Side-chain edits to a nanobody against ribosomal protein bS6

Our starting design is a 123-residue nanobody, modelled with its CDR2 and CDR3 loops lying against the strands of small ribosomal subunit protein bS6 from Eubacteriales. Every structure and every effect on binding here is inferred by computation, and none has been measured.

The target sequence is MRSYETLFVLKPDLDEETTVAAVDKIAELIQQVKGTVEQVSRWGKKRLAYEIQDFREGYYTLILFQGLPETVKELDRVMRLSDGVLRHTIVRRDAD

The starting nanobody is QVQLQESGGGLVQAGDSLRLSCAASGRTISSLAMGWFRQAPGKEREFVAASGRRTYYADSVKGRFTISRNNAKNTVYLQMNSLKPEDTAVYYCVASDKFVAIALSYADLVDYWGQGTQVTVSS

This is the structural model for those sequences.
């Protein structure tokens, strides 16, 4: 198990309930593929530095989690295929 | 409010090294994610390096560039080794109130920008 961080951007045109559900589905996916969610930080809507898919804003969420290489591989795959995810980044946290 | 002032830019030849400095004022850098972006002519601003709880580098600079801090001087550095013509750009010191280095990989999440310092690498 290693520590990871993922920062992802959701489409801004979802209502609050739908946005919460989308974040929860990503957190559930991590757990389904042998991960453990440590923290979810909802940073909210922010203006994008450049337009993505005709959107000028996005909903930013940070998740801290532990997982295996297959956890990260599947999370990356699902987020790339998810229509509601405009952008995502996953990084491994090495030992301090 | 945080002000960032870059220095150390200049004209160098390919293969040379250069060290950029960024002096911060208004807050201590110990409470900020600090980093660097660059912008080549006609291109968008591009992430270079970030320092927070850990360091994070763009793939194009890994192994050549090193970000470091001196908290006592409230200063962040970018050591640039093995410079290439494609490293030519205006280099911006950046900071974010989100004390998480991954945030600086997104220009949207940069809270403070410096004025920039020009680095030119000739072949």
């Amino acid at each position: 198990m290693r520590s990871y961080e993922t920062l992802f951007v959701l489409k801004p045109d979802l209502d609050e309930e739908t946005t919460v559900a989308a974040v929860d589905k990503i957190a559930e996916l991590i757990q389904q593929v042998k991960g453990t969610v440590e923290q979810v930080s909802r940073w909210g809507k922010k203006r994008l530095a450049y337009e993505i898919q005709d959107f000028r804003e996005g909903y930013y969420t940070l998740i801290l989690f532990q997982g295996l290489p297959e956890t990260v591989k599947e999370l990356d795959r699902v987020m790339r295929l998810s229509d509601g995810v405009l952008r995502h980044t996953i990084v491994r946290r090495d030992a301090d | 409010q945080v002000q960032l002032q870059e220095s150390g830019g200049g004209l160098v030849q390919a293969g040379d090294s250069l060290r950029l400095s960024c002096a911060a004022s208004g807050r201590t850098i110990s409470s900020l994610a600090m980093g660097w972006f660059r912008q080549a002519p006609g291109k968008e601003r591009e992430f270079v390096a970030a320092s927070g709880r850990r360091t994070y580098y763009a793939d194009s600079v890994k192994g050549r560039f090193t970000i470091s801090r001196n908290n006592a001087k409230n200063t962040v550095y970018l050591q640039m080794n093995s410079l290439k013509p494609e490293d030519t750009a205006v280099y911006y010191c950046v900071a974010s109130d989100k004390f998480v280095a991954i945030a600086l990989s997104y220009a949207d999440l940069v809270d403070y920008w410096g004025q920039g310092t020009q680095v030119t690498v000739s072949s």

Residues are numbered sequentially along each chain, not by an antibody scheme. CDR3 makes most of the contact: its I102 and Y106 cover the target's L7 and T89, its D108 and L109 meet the target's Y60, and its K98, A103 and L109 gather around the target's W43. In CDR2, R53 and R54 sit near the target's R93. We compare each mutant with the baseline, the best design up to that point.

The binder's K98 rests on the target's W43, close to the like charge of target K46. Would K98R hurt binding? No, it is predicted to have no real effect. Arginine keeps both the tryptophan contact and the positive neighbour, so little seems to change. We keep lysine.

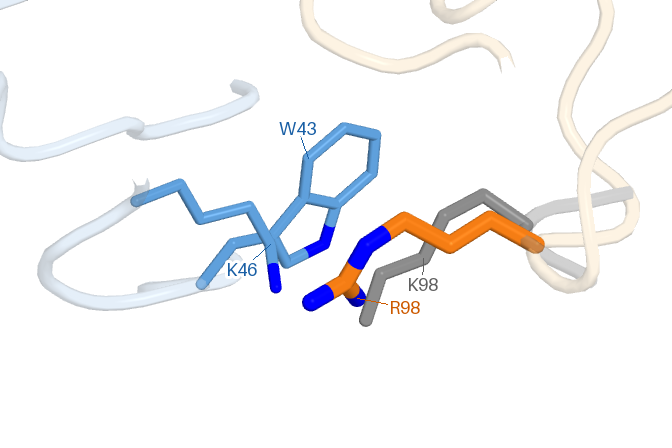
K98R beside target W43 and K46, with the old side chain gray, the new one orange and target residues blue. Each close-up shows one of several predicted models, with close polar atoms joined by dashes; the text goes by what most predictions agree on, which may be fewer bonds.

The binder's V100 touches target L62. Its Y106 lies against target L7, V9, Y60, R87 and T89, hydrogen bonding to the T89 side chain and the backbones of L7 and T89. Would you agree that V100G/Y106S binds better than the baseline? The prediction disagrees: it binds worse. No reliable placement emerges for this mutant. Both edits shrink side chains and probably cost packing, but their effects cannot be separated here.

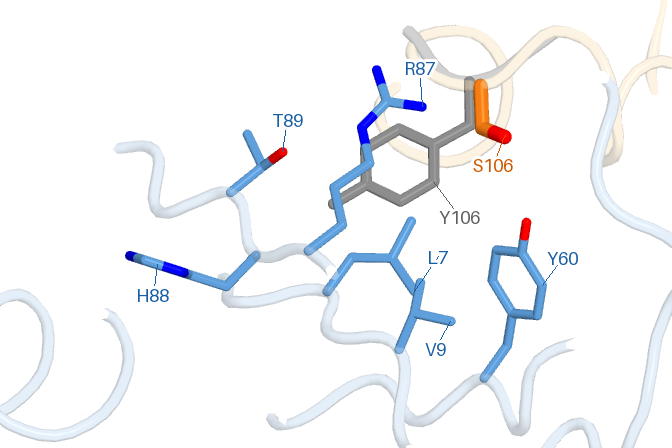
Y106S, with the mutant laid onto the earlier design's pose, among target L7, V9, Y60, R87, H88 and T89.

The binder's A103 sits against target W43. True or false: A103V and the baseline bind about equally? False; the mutant is predicted to bind worse. Its position on the target is uncertain, though one plausible reading is that a branched side chain crowds a space suited to a methyl group.

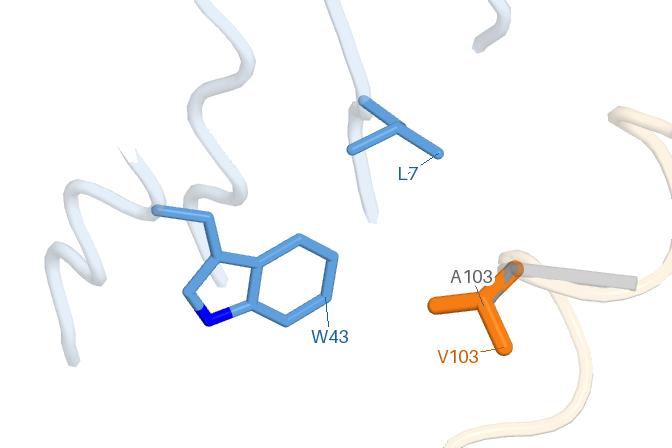
A103V with target L7 and W43.

Return to the binder's Y106, with its hydrogen bonds and broad contact around target L7, Y60 and T89. Say we make Y106L alone: gain, loss or no real change? A predicted loss, with no dependable structure to inspect. Leucine is hydrophobic but lacks the flat ring and hydroxyl, which suggests that this site asks for more than a greasy side chain.

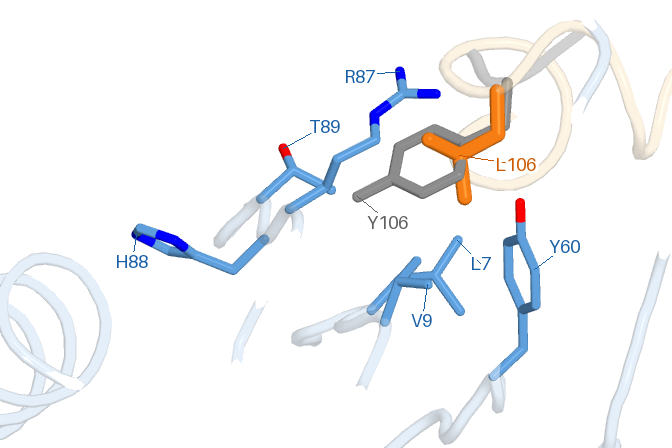
Y106L among target L7, V9, Y60, R87, H88 and T89.

The binder's S105 only grazes target R87 and T89. Is S105T worse at binding than the baseline? No, it is computed to be equivalent. Threonine stays just as marginal, its extra methyl apparently finding little to do. The starting design remains our baseline.

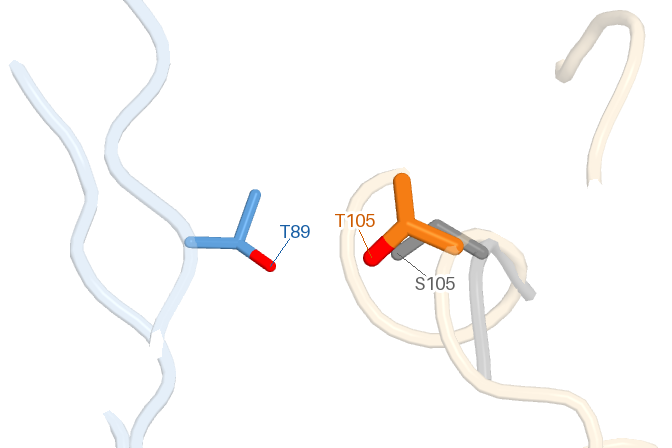
S105T beside target T89.

The binder's Y56 lies on target V91, while its A107 scarcely reaches target A49. Is Y56M/A107L a poorer binder? No, it is predicted to be a better one, and both edits enter the baseline. Leucine now presses against A49, methionine only brushes V91, and the binder's A103 loses contact with target W43. Added hydrophobic contact at A49 could explain the gain, but neither edit is tested alone.

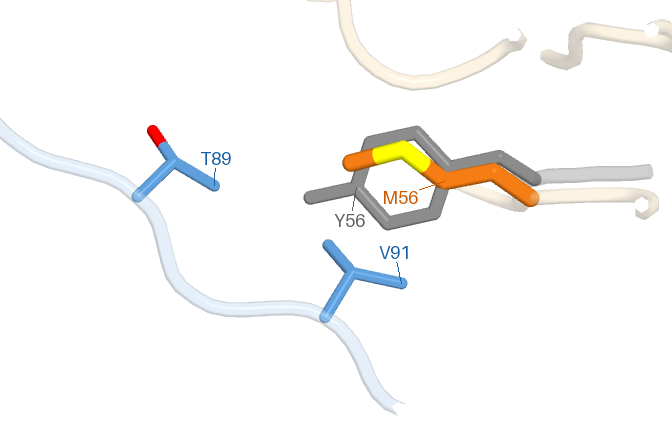
Y56M with target T89 and V91.

The binder's D108 nestles against target L48, A49 and Y60, hydrogen bonding to Y60 and the A49 backbone. Would D108S hurt binding? Yes, it is predicted to hurt a great deal. The mutant cannot be placed with confidence. Serine is shorter and uncharged, and probably cannot reach the partners that a carboxylate holds.

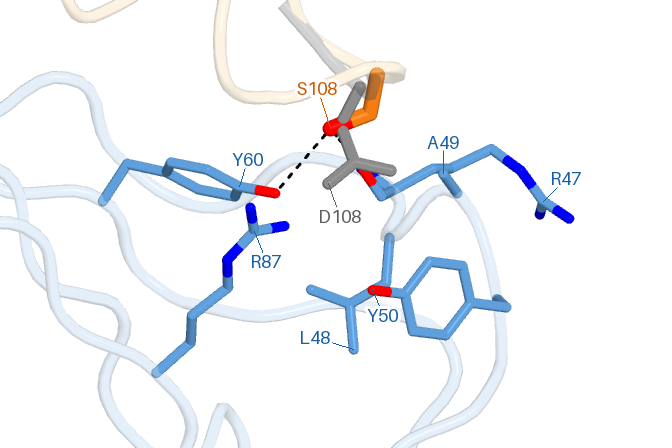
D108S among target R47, L48, A49, Y50, Y60 and R87.

In this baseline, the binder's V100 touches target W43 and L62, and its L107 touches target A49. Suppose someone calls V100L/L107Y the better binder: agree or disagree? Disagree; its predicted binding is far worse, and it settles into no convincing arrangement. Both replacements are larger, so crowding is plausible at either position or both.

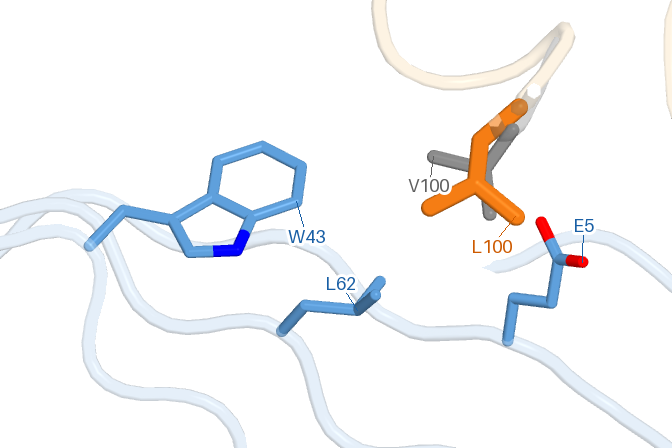
V100L with target E5, W43 and L62.

Consider again the binder's D108, held against target L48, A49 and Y60. Is it true that D108E binds about as well as the baseline? No; it is predicted to bind better, and we carry it forward. Glutamate keeps those neighbours and the hydrogen bond to Y60. The bond to the A49 backbone disappears, as does the one from binder Y106 to the target's T89 backbone. The longer chain may seat the carboxylate more comfortably, but the contacts alone do not explain the gain.

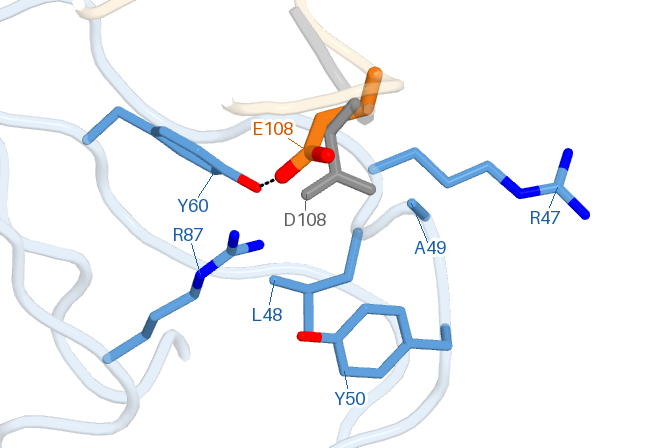
D108E among target R47, L48, A49, Y50, Y60 and R87.

The binder's I102 fits among target E5, T6, L7, T89 and V91. If we build in I102Y, do we gain, lose or see no real change? We lose heavily, by the prediction. There is no trustworthy model of the new contacts, but a long, rigid aromatic side chain may well hold the loop away from the strands.

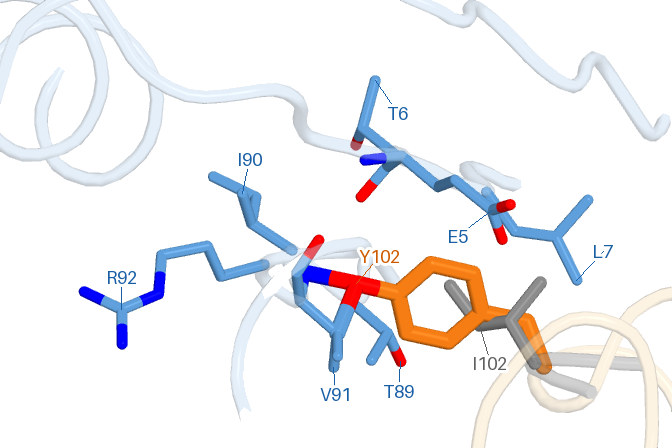
I102Y among target E5, T6, L7, T89, I90, V91 and R92.

The binder's R53 sits near the like charge of target R93, and its L109 lies against target W43, K46 and Y60. Is R53Y/L109E worse at binding than the baseline? Yes, it is computed to be far worse, and its placement is unresolved. Removing a repulsion and offering K46 an acid both sound attractive, but burying a charge between aromatic rings may cost more. Losing the arginine could also matter.

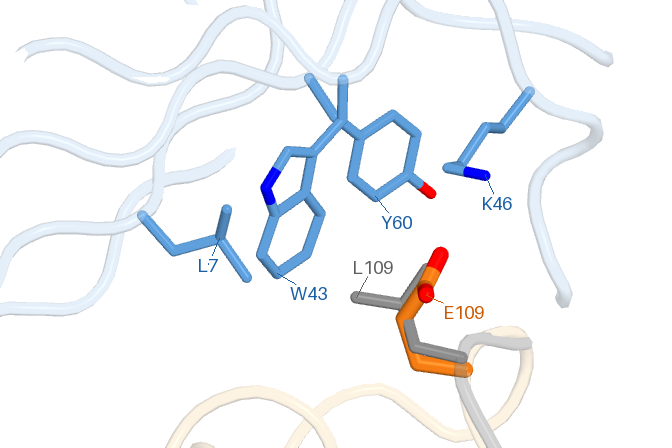
L109E with target L7, W43, K46 and Y60.

The binder's R54 runs along target R92, R93 and D94, hydrogen bonding to the R92 backbone. Is R54Q a poorer binder than the baseline? No, it is modelled as a better one, and becomes the new baseline. Glutamine keeps contact with R93 and hydrogen bonds to target E5, while the binder's R53 gains a salt bridge to E5. Less positive charge beside R93, together with these new bonds, probably accounts for the improvement.

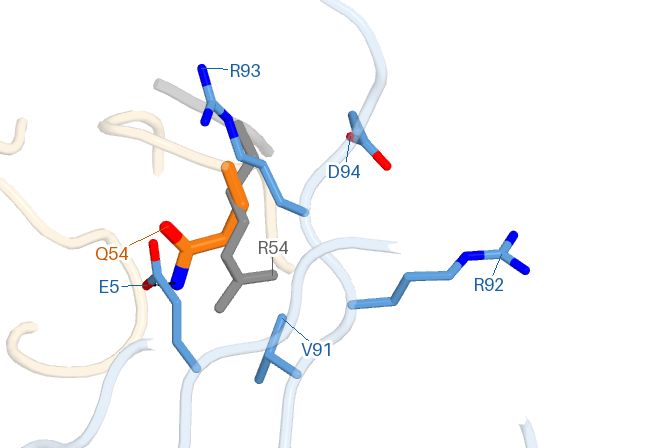
R54Q with target E5, V91, R92, R93 and D94.

The binder's V100 still rests on target W43 and L62. Would V100T weaken binding? No, it is actually expected to help, and it joins the baseline. Threonine keeps W43, gives up L62 and hydrogen bonds to target E5. Elsewhere, binder R53 reaches target L64 and binder E108 reaches target R47, while binder Y106 loses its bond to the target's L7 backbone. Threonine has nearly valine's shape, so it likely supplies a polar partner without demanding more room.

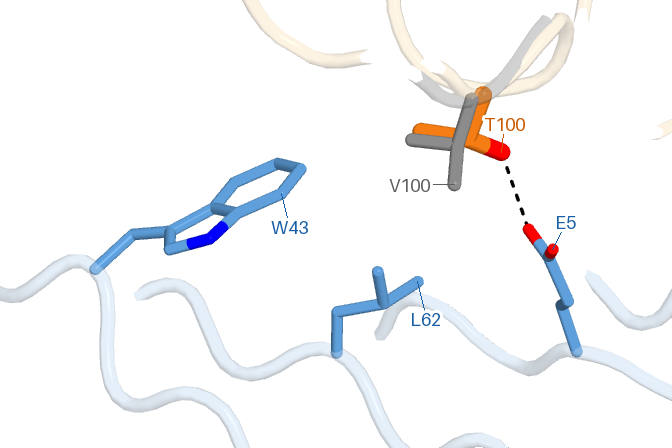
V100T with target E5, W43 and L62.

Now take that T100, bonded to target E5 and touching target W43. Would you agree that T100H is a better binder? You should disagree; it is predicted to bind worse. Histidine contacts target W43, L62 and L64, binder A103 regains W43, and binder Y106 recovers its bond to the target's L7 backbone. However, the hydrogen bond from position 100 to E5 is gone, and binder R53 no longer lies against E5 or L64. The arrangement around E5 seems to be worth more than the added contacts.

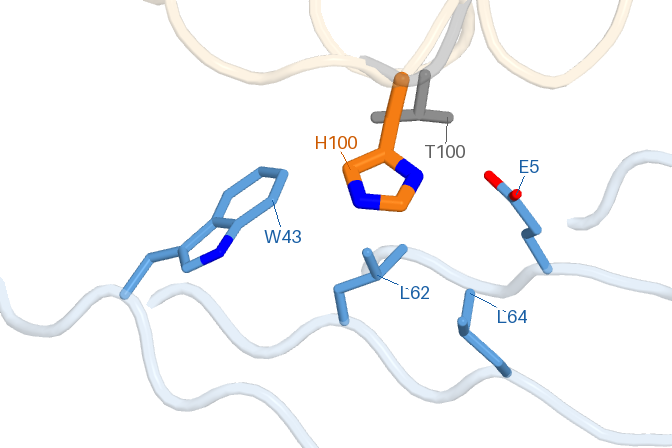
T100H with target E5, W43, L62 and L64.

The binder's E108 spans target R47, L48, A49 and Y60, with a hydrogen bond to Y60. True or false: E108D binds about as well as the baseline? False; its computed binding is worse. Aspartate retains the hydrogen bond but loses packing against R47 and Y60, and binder T100 comes off target W43. Glutamate's extra reach appears useful in this background too.

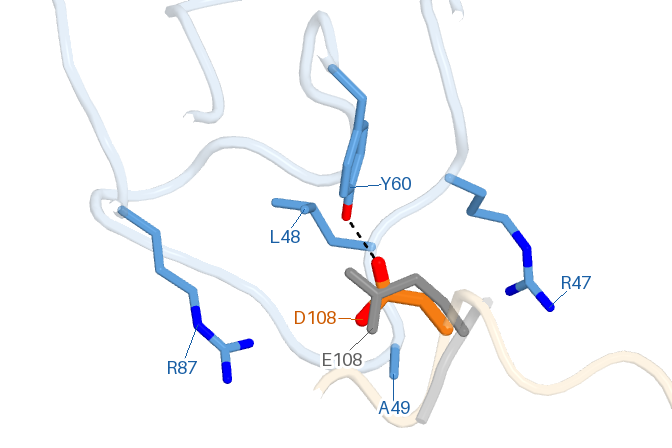
E108D among target R47, L48, A49, Y60 and R87.

The binder's Q54 hydrogen bonds to target E5 and touches target V91 and R93. Say we introduce Q54R: gain, loss or no real change? A large predicted loss. Arginine contacts target S3, E5 and R93 and even forms a salt bridge with E5, but binder R53 leaves target L64 and binder E108 leaves target R47. Extra positive charge near binder R53 and target R93 may outweigh the bridge, though the contacts do not fully explain so large a drop.

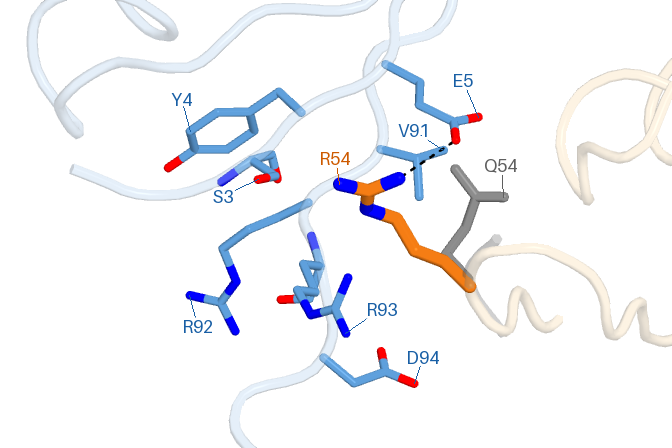
Q54R with target S3, Y4, E5, V91, R92, R93 and D94.

The binder's S105 now makes only glancing contact with target R87. Is S105T worse at binding in this setting? No, it is again predicted to be equivalent. A backbone hydrogen bond to R87 appears, while binder T100 loses target W43 and binder E108 loses target R47. These changes may cancel, and serine stays.

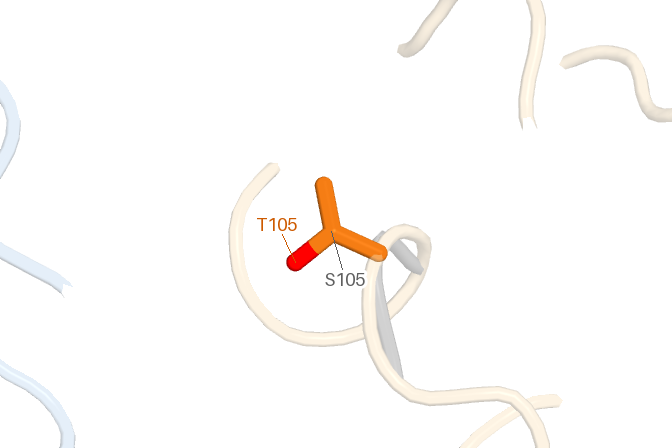
S105T, with no target residue close enough to be drawn.

The best design overall carries R54Q/Y56M/V100T/A107L/D108E. It is predicted to bind far better than the start, and its interface is modelled with confidence.

Its sequence is QVQLQESGGGLVQAGDSLRLSCAASGRTISSLAMGWFRQAPGKEREFVAASGRQTMYADSVKGRFTISRNNAKNTVYLQMNSLKPEDTAVYYCVASDKFTAIALSYLELVDYWGQGTQVTVSS

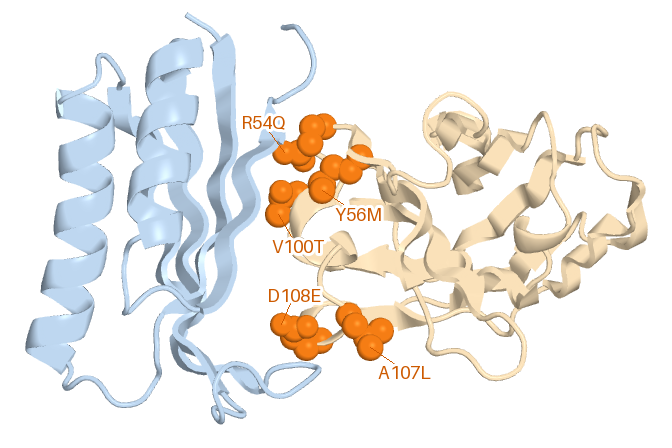
The whole final complex, with the target pale blue, the binder pale orange and side chains that differ from the start as orange spheres.

So what does this target want from a binder? The predictions favor a hydrophobic core in CDR3: isoleucine at 102 against target L7, T89 and V91, tyrosine at 106 covering target L7 and Y60 and bonding to T89, and leucine at 109 between target W43 and Y60. At binder position 108 they favor a carboxylate bonded to Y60, with glutamate ahead of aspartate and serine far behind. Binder M56 and L107, touching target V91 and A49 respectively, are supported only as a pair.

Around the target's E5, the predictions favor a polar network from the binder: compact threonine at 100, neutral glutamine at 54 and a salt bridge from R53. They argue against arginine at 54, bulkier side chains at 100, 102 or 103, and giving up the tyrosine at 106. An acid at 109 and a tyrosine at 107 are also suspect, though each appears only alongside another edit. Conservative swaps at binder positions 98 and 105 are expected to make little difference.